# Editing a nanobody against an ADF-H domain-containing protein

The surface this nanobody covers on its target, an ADF-H domain-containing protein, combines a helix, nearby strands, a connecting loop and the lysine-rich end of the chain.

Target sequence: MASTLASIPEDVGQKYREFKFRKSKGSCAIINKINSKTKTVEIEQEIENLDLNGLSDEICSCEPRYILVSYEYRRDDGRVSYPYCLIFSSPRNSPNDLKMLYAGTLHHFTDISQVTKVYELHDLEDLNEEWLIEEMKKKGI

Starting nanobody: QLQLVESGGGLVQAGGSMRLSCAASRNIGVYDMGWHRQAPGKQRELVAKIEDDITDYADSVKGRFTISRDNTKNTVYLQMNSLKVEDTAVYYCAADFPPLGEYYWGQGTQVTVSS

Here is the predicted structure of the unmutated complex.
């Protein structure tokens, strides 16, 4: 209620840099939450060897989250790329104050994490590999 | 909250070239950026857009105009070649961020192409 902007601690920001420029193979994710009492972004979970179809089981279904993803995308022609993106989960049943806090912090989060692709999600039941691929295709990937 | 300032407009002879710039007040990496124009007595129309590194153009300017961006300078450019009198308009920079429903316009810059 007092502030609509959360801070990102330097050590958290450094983790995002390491994540973006990682050299390991496979898909991975960082699940982030905002501590509404301290107004700070915290890393809730780091996932290696991500199975995107199971990701919704790892995420709180009643509060928003910032989910940084490095997705191992195997194209039909055999090329492999690692799109770096943000899934902004904002469940419809989330408290309005939390929705506002996450929306108000989103630009700061994208500045620090250096993502350029943001995909919004309102129902965690929709989160799966097919959905992400369709969203990436809409952005020309 | 996002400010967009266009520059580079003015008077140019038909067949000439001109480069417009759009300076943004903060990081534009997440924004879908575009150039629009409005000729006297006409509706504003999209000229060019850039979404990440993918560009698209109105048919009337394809092959003559090029949109580009430099995220390190928070700047978007419109290179206009082979200008025609019909290109005379006020040119506006626009920024779109759908996840927050944000859409911003610059003040516009006049381009006048004389024969």
């Amino acid at each position: 209620m007092a502030s609509t902007l959360a801070s990102i601690p330097e050590d958290v920001g450094q983790k995002y840099r390491e994540f973006k420029f990682r050299k390991s193979k496979g898909s991975c994710a960082i699940i982030n939450k905002i501590n509404s009492k301290t107004k700070t972004v915290e890393i809730e979970q780091e996932i290696e060897n991500l199975d995107l179809n199971g990701l919704s089981d790892e995420i709180c279904s009643c509060e928003p989250r910032y989910i940084l993803v490095s997705y191992e995308y195997r194209r039909d022609d055999g090329r492999v790329s690692y799109p770096y993106c943000l899934i902004f989960s904002s469940p419809r049943n989330s408290p309005n104050d939390l929705k506002m806090l996450y929306a108000g912090t989103l630009h700061h989060f994208t500045d620090i994490s250096q993502v350029t692709k943001v995909y919004e999600l309102h129902d965690l039941e929709d989160l799966n590999e097919e959905w992400l691929i369709e969203e990436m295709k809409k952005k020309g990937i | 909250q996002l400010q967009l300032v266009e520059s580079g407009g003015g008077l140019v002879q038909a067949g000439g070239s001109m480069r417009l710039s759009c300076a943004a007040s903060r990081n534009i990496g997440v924004y879908d950026m575009g150039w629009h124009r409005q000729a006297p007595g006409k509706q504003r129309e999209l000229v060019a857009k850039i979404e990440d590194d993918i560009t698209d153009y109105a048919d009337s300017v394809k092959g003559r105009f090029t949109i580009s961006r430099d995220n390190t300078k928070n700047t978007v450019y419109l290179q206009m070649n082979s200008l025609k009198v019909e290109d005379t308009a006020v040119y506006y920079c626009a920024a779109d961020f759908p996840p927050l429903g944000e859409y911003y316009w610059g003040q516009g810059t006049q381009v006048t192409v004389s024969s």

All structures and outcomes here are computed by a prediction model, and none is measured in an assay. Each variant edits the binder and is compared with the baseline, the best design so far. Numbering is sequential along each chain and follows no antibody scheme.

## Leu100 to Val

Is binding to the target diminished in this variant?

Prediction: Yes, greatly. In CDR3, Leu100 rests against Ala103 and Leu106 of the target helix. Valine may be too short to reach them, though the variant has no reliable pose to confirm this.

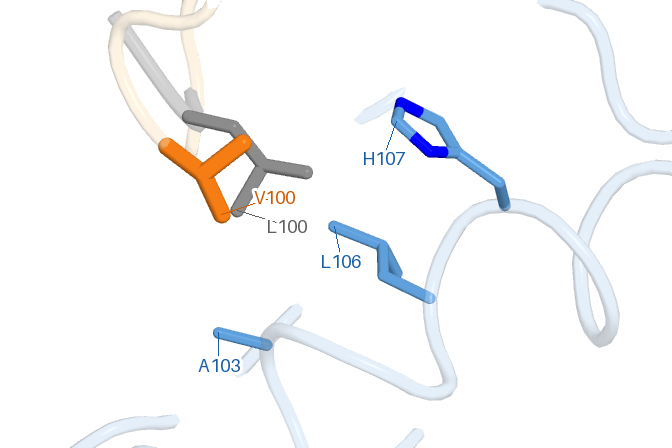
Leu100 to Val, with the old side chain gray, the new one orange, and target Ala103, Leu106 and His107 blue. Only one of the repeated predictions is pictured each time, with dashes for its possible hydrogen bonds; a bond that most other predictions lack is treated as absent in the text.

## Tyr31 to Gln

Is the effect on affinity positive, negative, or null?

Prediction: Strongly negative. Tyr31 in CDR1 both lies against target His107 and hydrogen-bonds to it. With glutamine, the binder's placement becomes uncertain. Glutamine can also form hydrogen bonds, so the missing ring may be what matters.

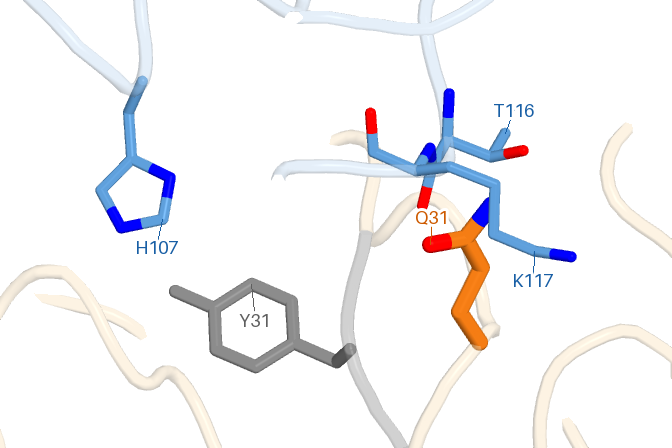
Tyr31 to Gln, overlaid on the baseline pose, near target His107, Thr116 and Lys117.

## Arg26 to Leu

Would ordering this variant give me a better binder than the baseline?

Prediction: No, a far worse one. Arg26 in CDR1 leans on target His107, while the leucine variant cannot be placed confidently. This site may need arginine's length or charge.

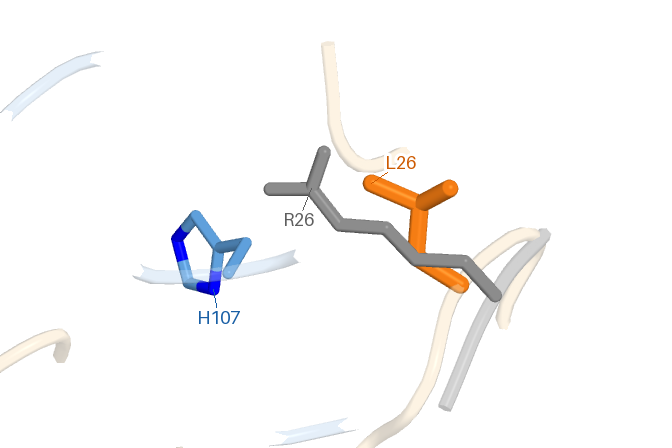
Arg26 to Leu, overlaid on the baseline pose, beside target His107.

## Leu100 to Ile

Does this edit improve complementarity at the interface?

Prediction: No, binding worsens sharply. Leucine's contacts with target Ala103 and Leu106 give way to an uncertain pose. Isoleucine is the same size but branches nearer the backbone, which suggests that shape matters here.

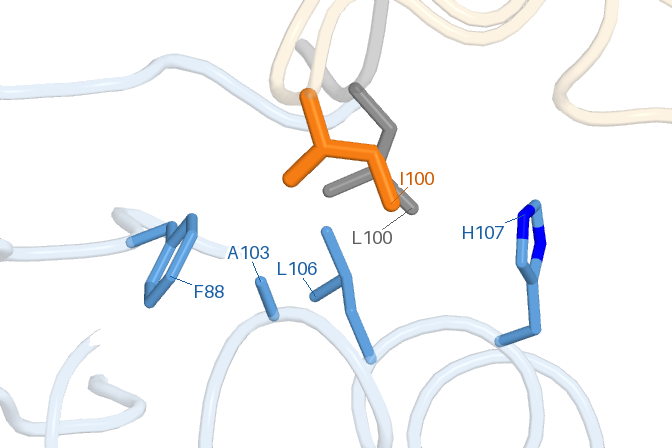
Leu100 to Ile, with target Phe88, Ala103, Leu106 and His107.

## Tyr31 to Thr

Is binding diminished with threonine here?

Prediction: Yes, severely. No dependable pose emerges. Threonine keeps a hydroxyl but probably holds it too close to the backbone to reproduce tyrosine's hydrogen bond with target His107.

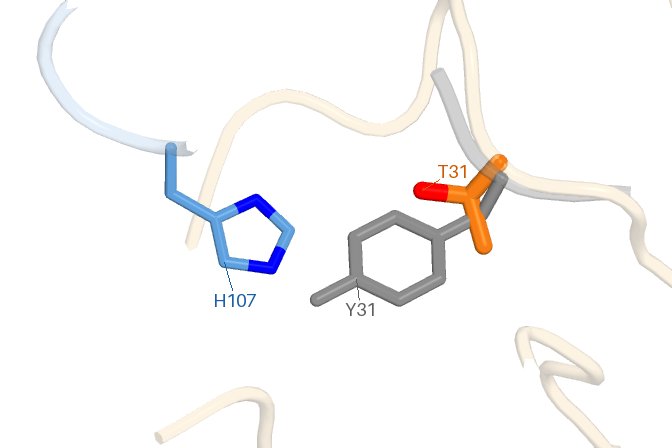
Tyr31 to Thr, overlaid on the baseline pose, beside target His107.

## Pro99 to Val

Is this edit's effect on affinity positive, negative, or null?

Prediction: Strongly positive. Pro99 in CDR3 contacts only target Val118. Valine keeps that contact and adds Phe88 and Glu120 on the target strands, while binder Leu100 gains contact with target His107. Removing proline's backbone constraint may let the loop settle closer. This variant becomes the baseline.

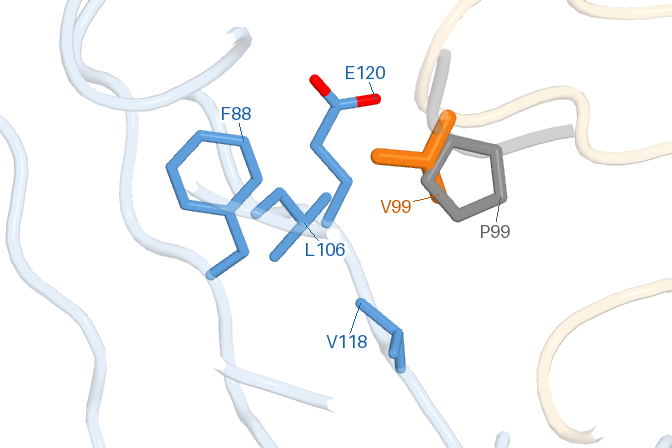
Pro99 to Val, with target Phe88, Leu106, Val118 and Glu120.

## Asp52 to Gly

Would ordering this variant give me a better binder than I have now?

Prediction: Yes, a far better one. Asp52 in CDR2 sits against target Lys117, whereas glycine only grazes Lys117 and Lys139. However, binder Asp53 gains a salt bridge to Lys117 and a backbone-to-backbone hydrogen bond with Lys139. Glycine plausibly gives its neighbor the room or flexibility to engage. The baseline now carries Gly52 and Val99.

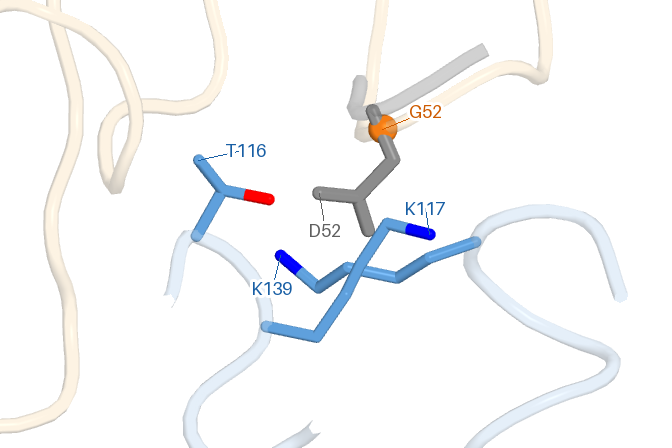
Asp52 to Gly, with target Thr116, Lys117 and Lys139.

## Gly29 to Leu

Does leucine improve complementarity with the target?

Prediction: No, binding worsens greatly. Gly29 in CDR1 just brushes target Thr116. Leucine contacts both Gln114 and Thr116, but binder Val30 loses its own contact with Thr116, so the added bulk may displace a useful neighbor.

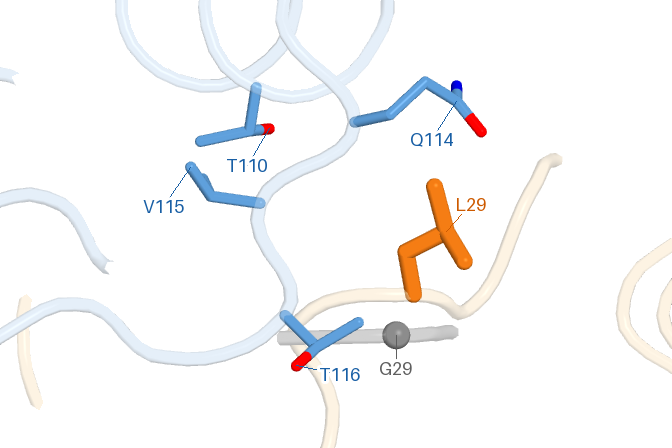
Gly29 to Leu, with target Thr110, Gln114, Val115 and Thr116.

## Val99 to Tyr

Is binding diminished in the tyrosine variant?

Prediction: Yes, by a wide margin. Val99 fits against target Phe88 and Glu120, while tyrosine leaves the pose unresolved. Its ring is probably too large for the space.

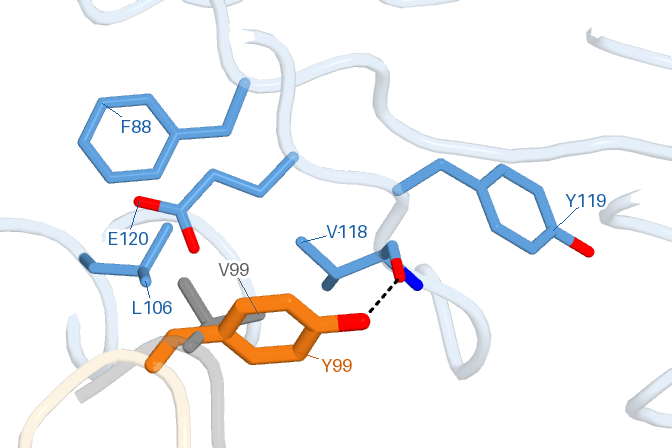
Val99 to Tyr, with target Phe88, Val118 and Glu120.

## Phe97 to Tyr

Is the added hydroxyl's effect on affinity positive, negative, or null?

Prediction: Strongly negative. Phe97 in CDR3 touches target Leu106, His107 and Val118. Tyrosine retains only His107, and binder Asn27 loses its hydrogen bond to target Asp111. A polar group is likely costly to bury in this hydrophobic patch.

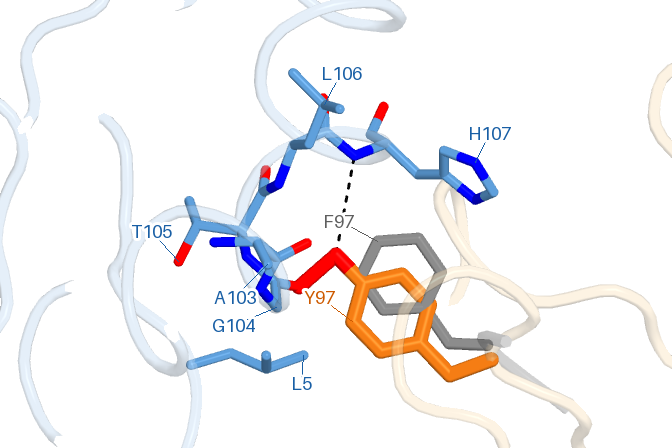
Phe97 to Tyr, with the baseline overlaid on the new pose, near target Leu106 and His107.

## Gly29 to Gln

Would I get a better binder by ordering this variant?

Prediction: No, a roughly equivalent one. Glutamine turns a glancing contact with target Thr116 into packing and hydrogen-bonds to the backbone of target Thr110 and Val115. The cost of immobilizing and desolvating it may cancel those gains. Gly29 stays.

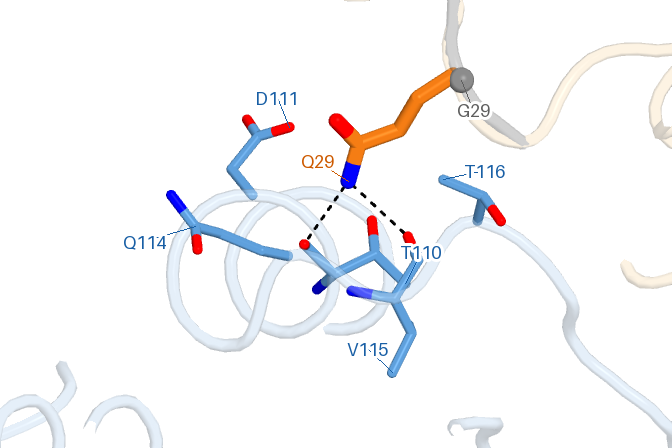
Gly29 to Gln, with target Thr110, Val115 and Thr116.

## Gly29 to Ala

Does alanine improve complementarity at the interface?

Prediction: No, binding is essentially unchanged. Its methyl group meets target Thr116 more fully than glycine does, apparently adding too little to matter. The baseline keeps glycine.

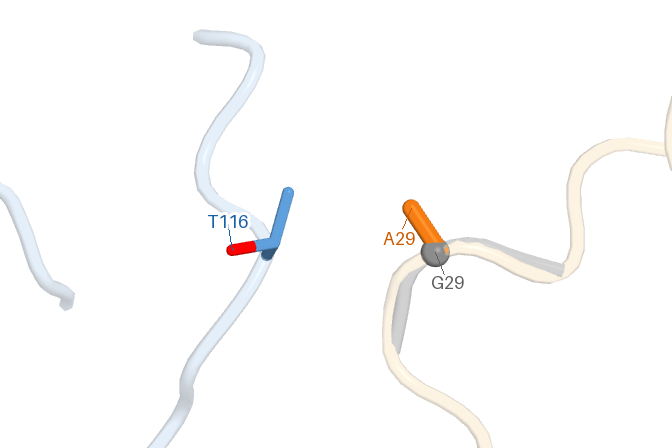
Gly29 to Ala, beside target Thr116.

## Tyr31 to Ser

Is binding diminished in the serine variant?

Prediction: Yes, greatly. The binder has no trustworthy placement. Like glutamine and threonine, serine lacks the ring that tyrosine lays against target His107, a plausible common cause of these losses.

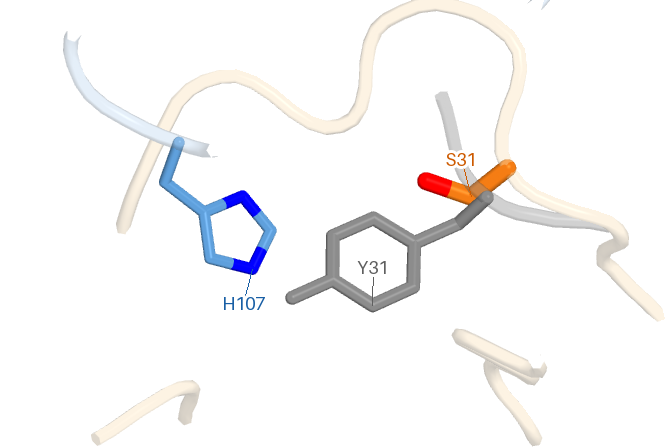
Tyr31 to Ser, overlaid on the baseline pose, beside target His107.

## Ile54 to Leu

Is the effect on affinity positive, negative, or null?

Prediction: About null. Ile54 in CDR2 lies against target Lys139 and Gly140, and leucine also reaches Lys138. The end of the target chain seems to accommodate either shape. Ile54 is retained.

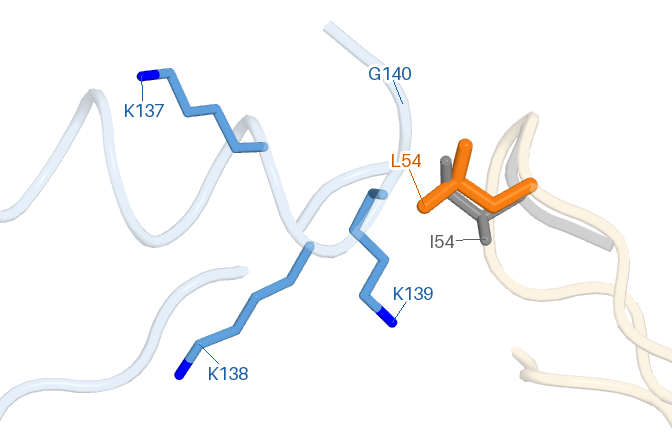
Ile54 to Leu, with target Lys138, Lys139 and Gly140.

## Leu100 to Ile, alongside Gly52 and Val99

Would ordering this edit on the current baseline give me a better binder?

Prediction: No, a worse one. Leucine contacts target Ala103, Leu106 and His107, while isoleucine misses Leu106. The penalty is smaller than before, perhaps because the retained edits help hold the binder in place.

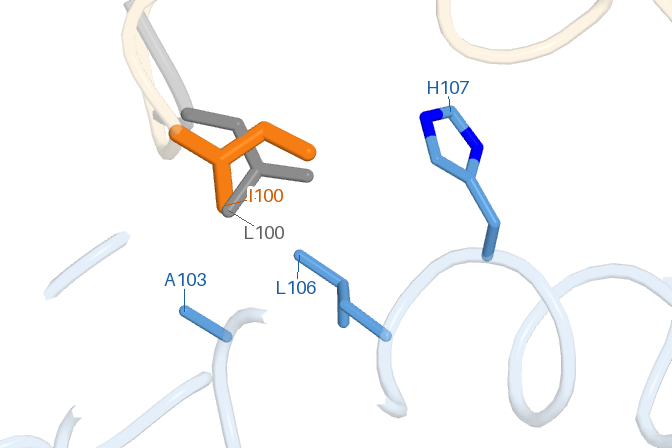
Leu100 to Ile, with target Ala103, Leu106 and His107.

## Gly52 to His

Does histidine improve complementarity with the target?

Prediction: No, binding worsens sharply. Histidine presses on target Lys117, which glycine only skims, but the binder shifts and its Asp53 loses both the salt bridge to Lys117 and the backbone hydrogen bond to target Lys139. As with aspartate, a side chain here appears to hinder Asp53.

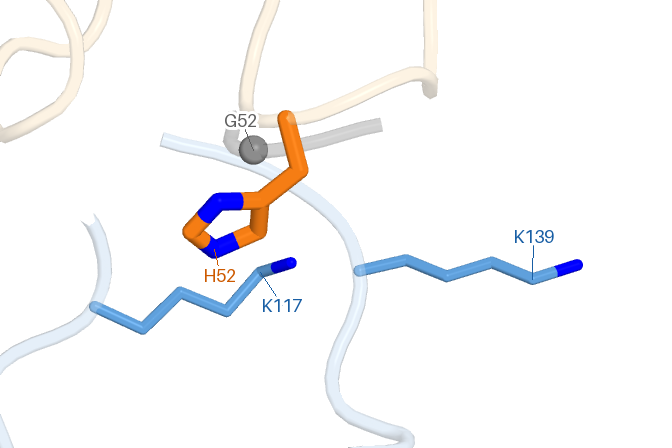
Gly52 to His, with target Lys117 and Lys139.

## What this target wants from a binder

The best design carries Pro99 to Val and Asp52 to Gly. It has a confidently modelled interface and is predicted to bind far better than the start.

Final nanobody: QLQLVESGGGLVQAGGSMRLSCAASRNIGVYDMGWHRQAPGKQRELVAKIEGDITDYADSVKGRFTISRDNTKNTVYLQMNSLKVEDTAVYYCAADFPVLGEYYWGQGTQVTVSS

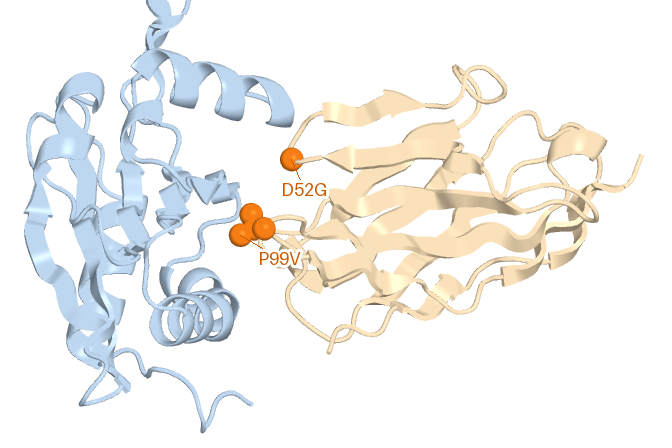
The final complex, with the target pale blue, the binder pale orange, and side chains that differ from the start as orange spheres.

The predictions favor a binder that surrounds target His107 with Arg26, Tyr31, Phe97, Leu100 and Glu102. Nearby, target Asp111 forms a salt bridge with binder Arg26 and a hydrogen bond with Asn27. CDR1 does best with long, charged arginine at 26 and aromatic tyrosine at 31. CDR3 does best with closely fitted hydrophobic side chains: phenylalanine at 97, compact valine at 99 and leucine at 100.

Facing the target's lysines, the predictions favor glycine at binder position 52. With it in place, binder Asp53 pairs with target Lys117, and binder Asp32 with target Lys139. Binder position 54 accepts isoleucine or leucine, and 29 accepts glycine, alanine or glutamine.

The predictions disfavor smaller polar residues at 31, leucine at 26 or 29, tyrosine at 97 or 99, branching near the backbone at 100, and aspartate or histidine at 52. Extra contacts alone do not ensure better predicted binding, so each edit should also be judged by what its neighbors gain or lose.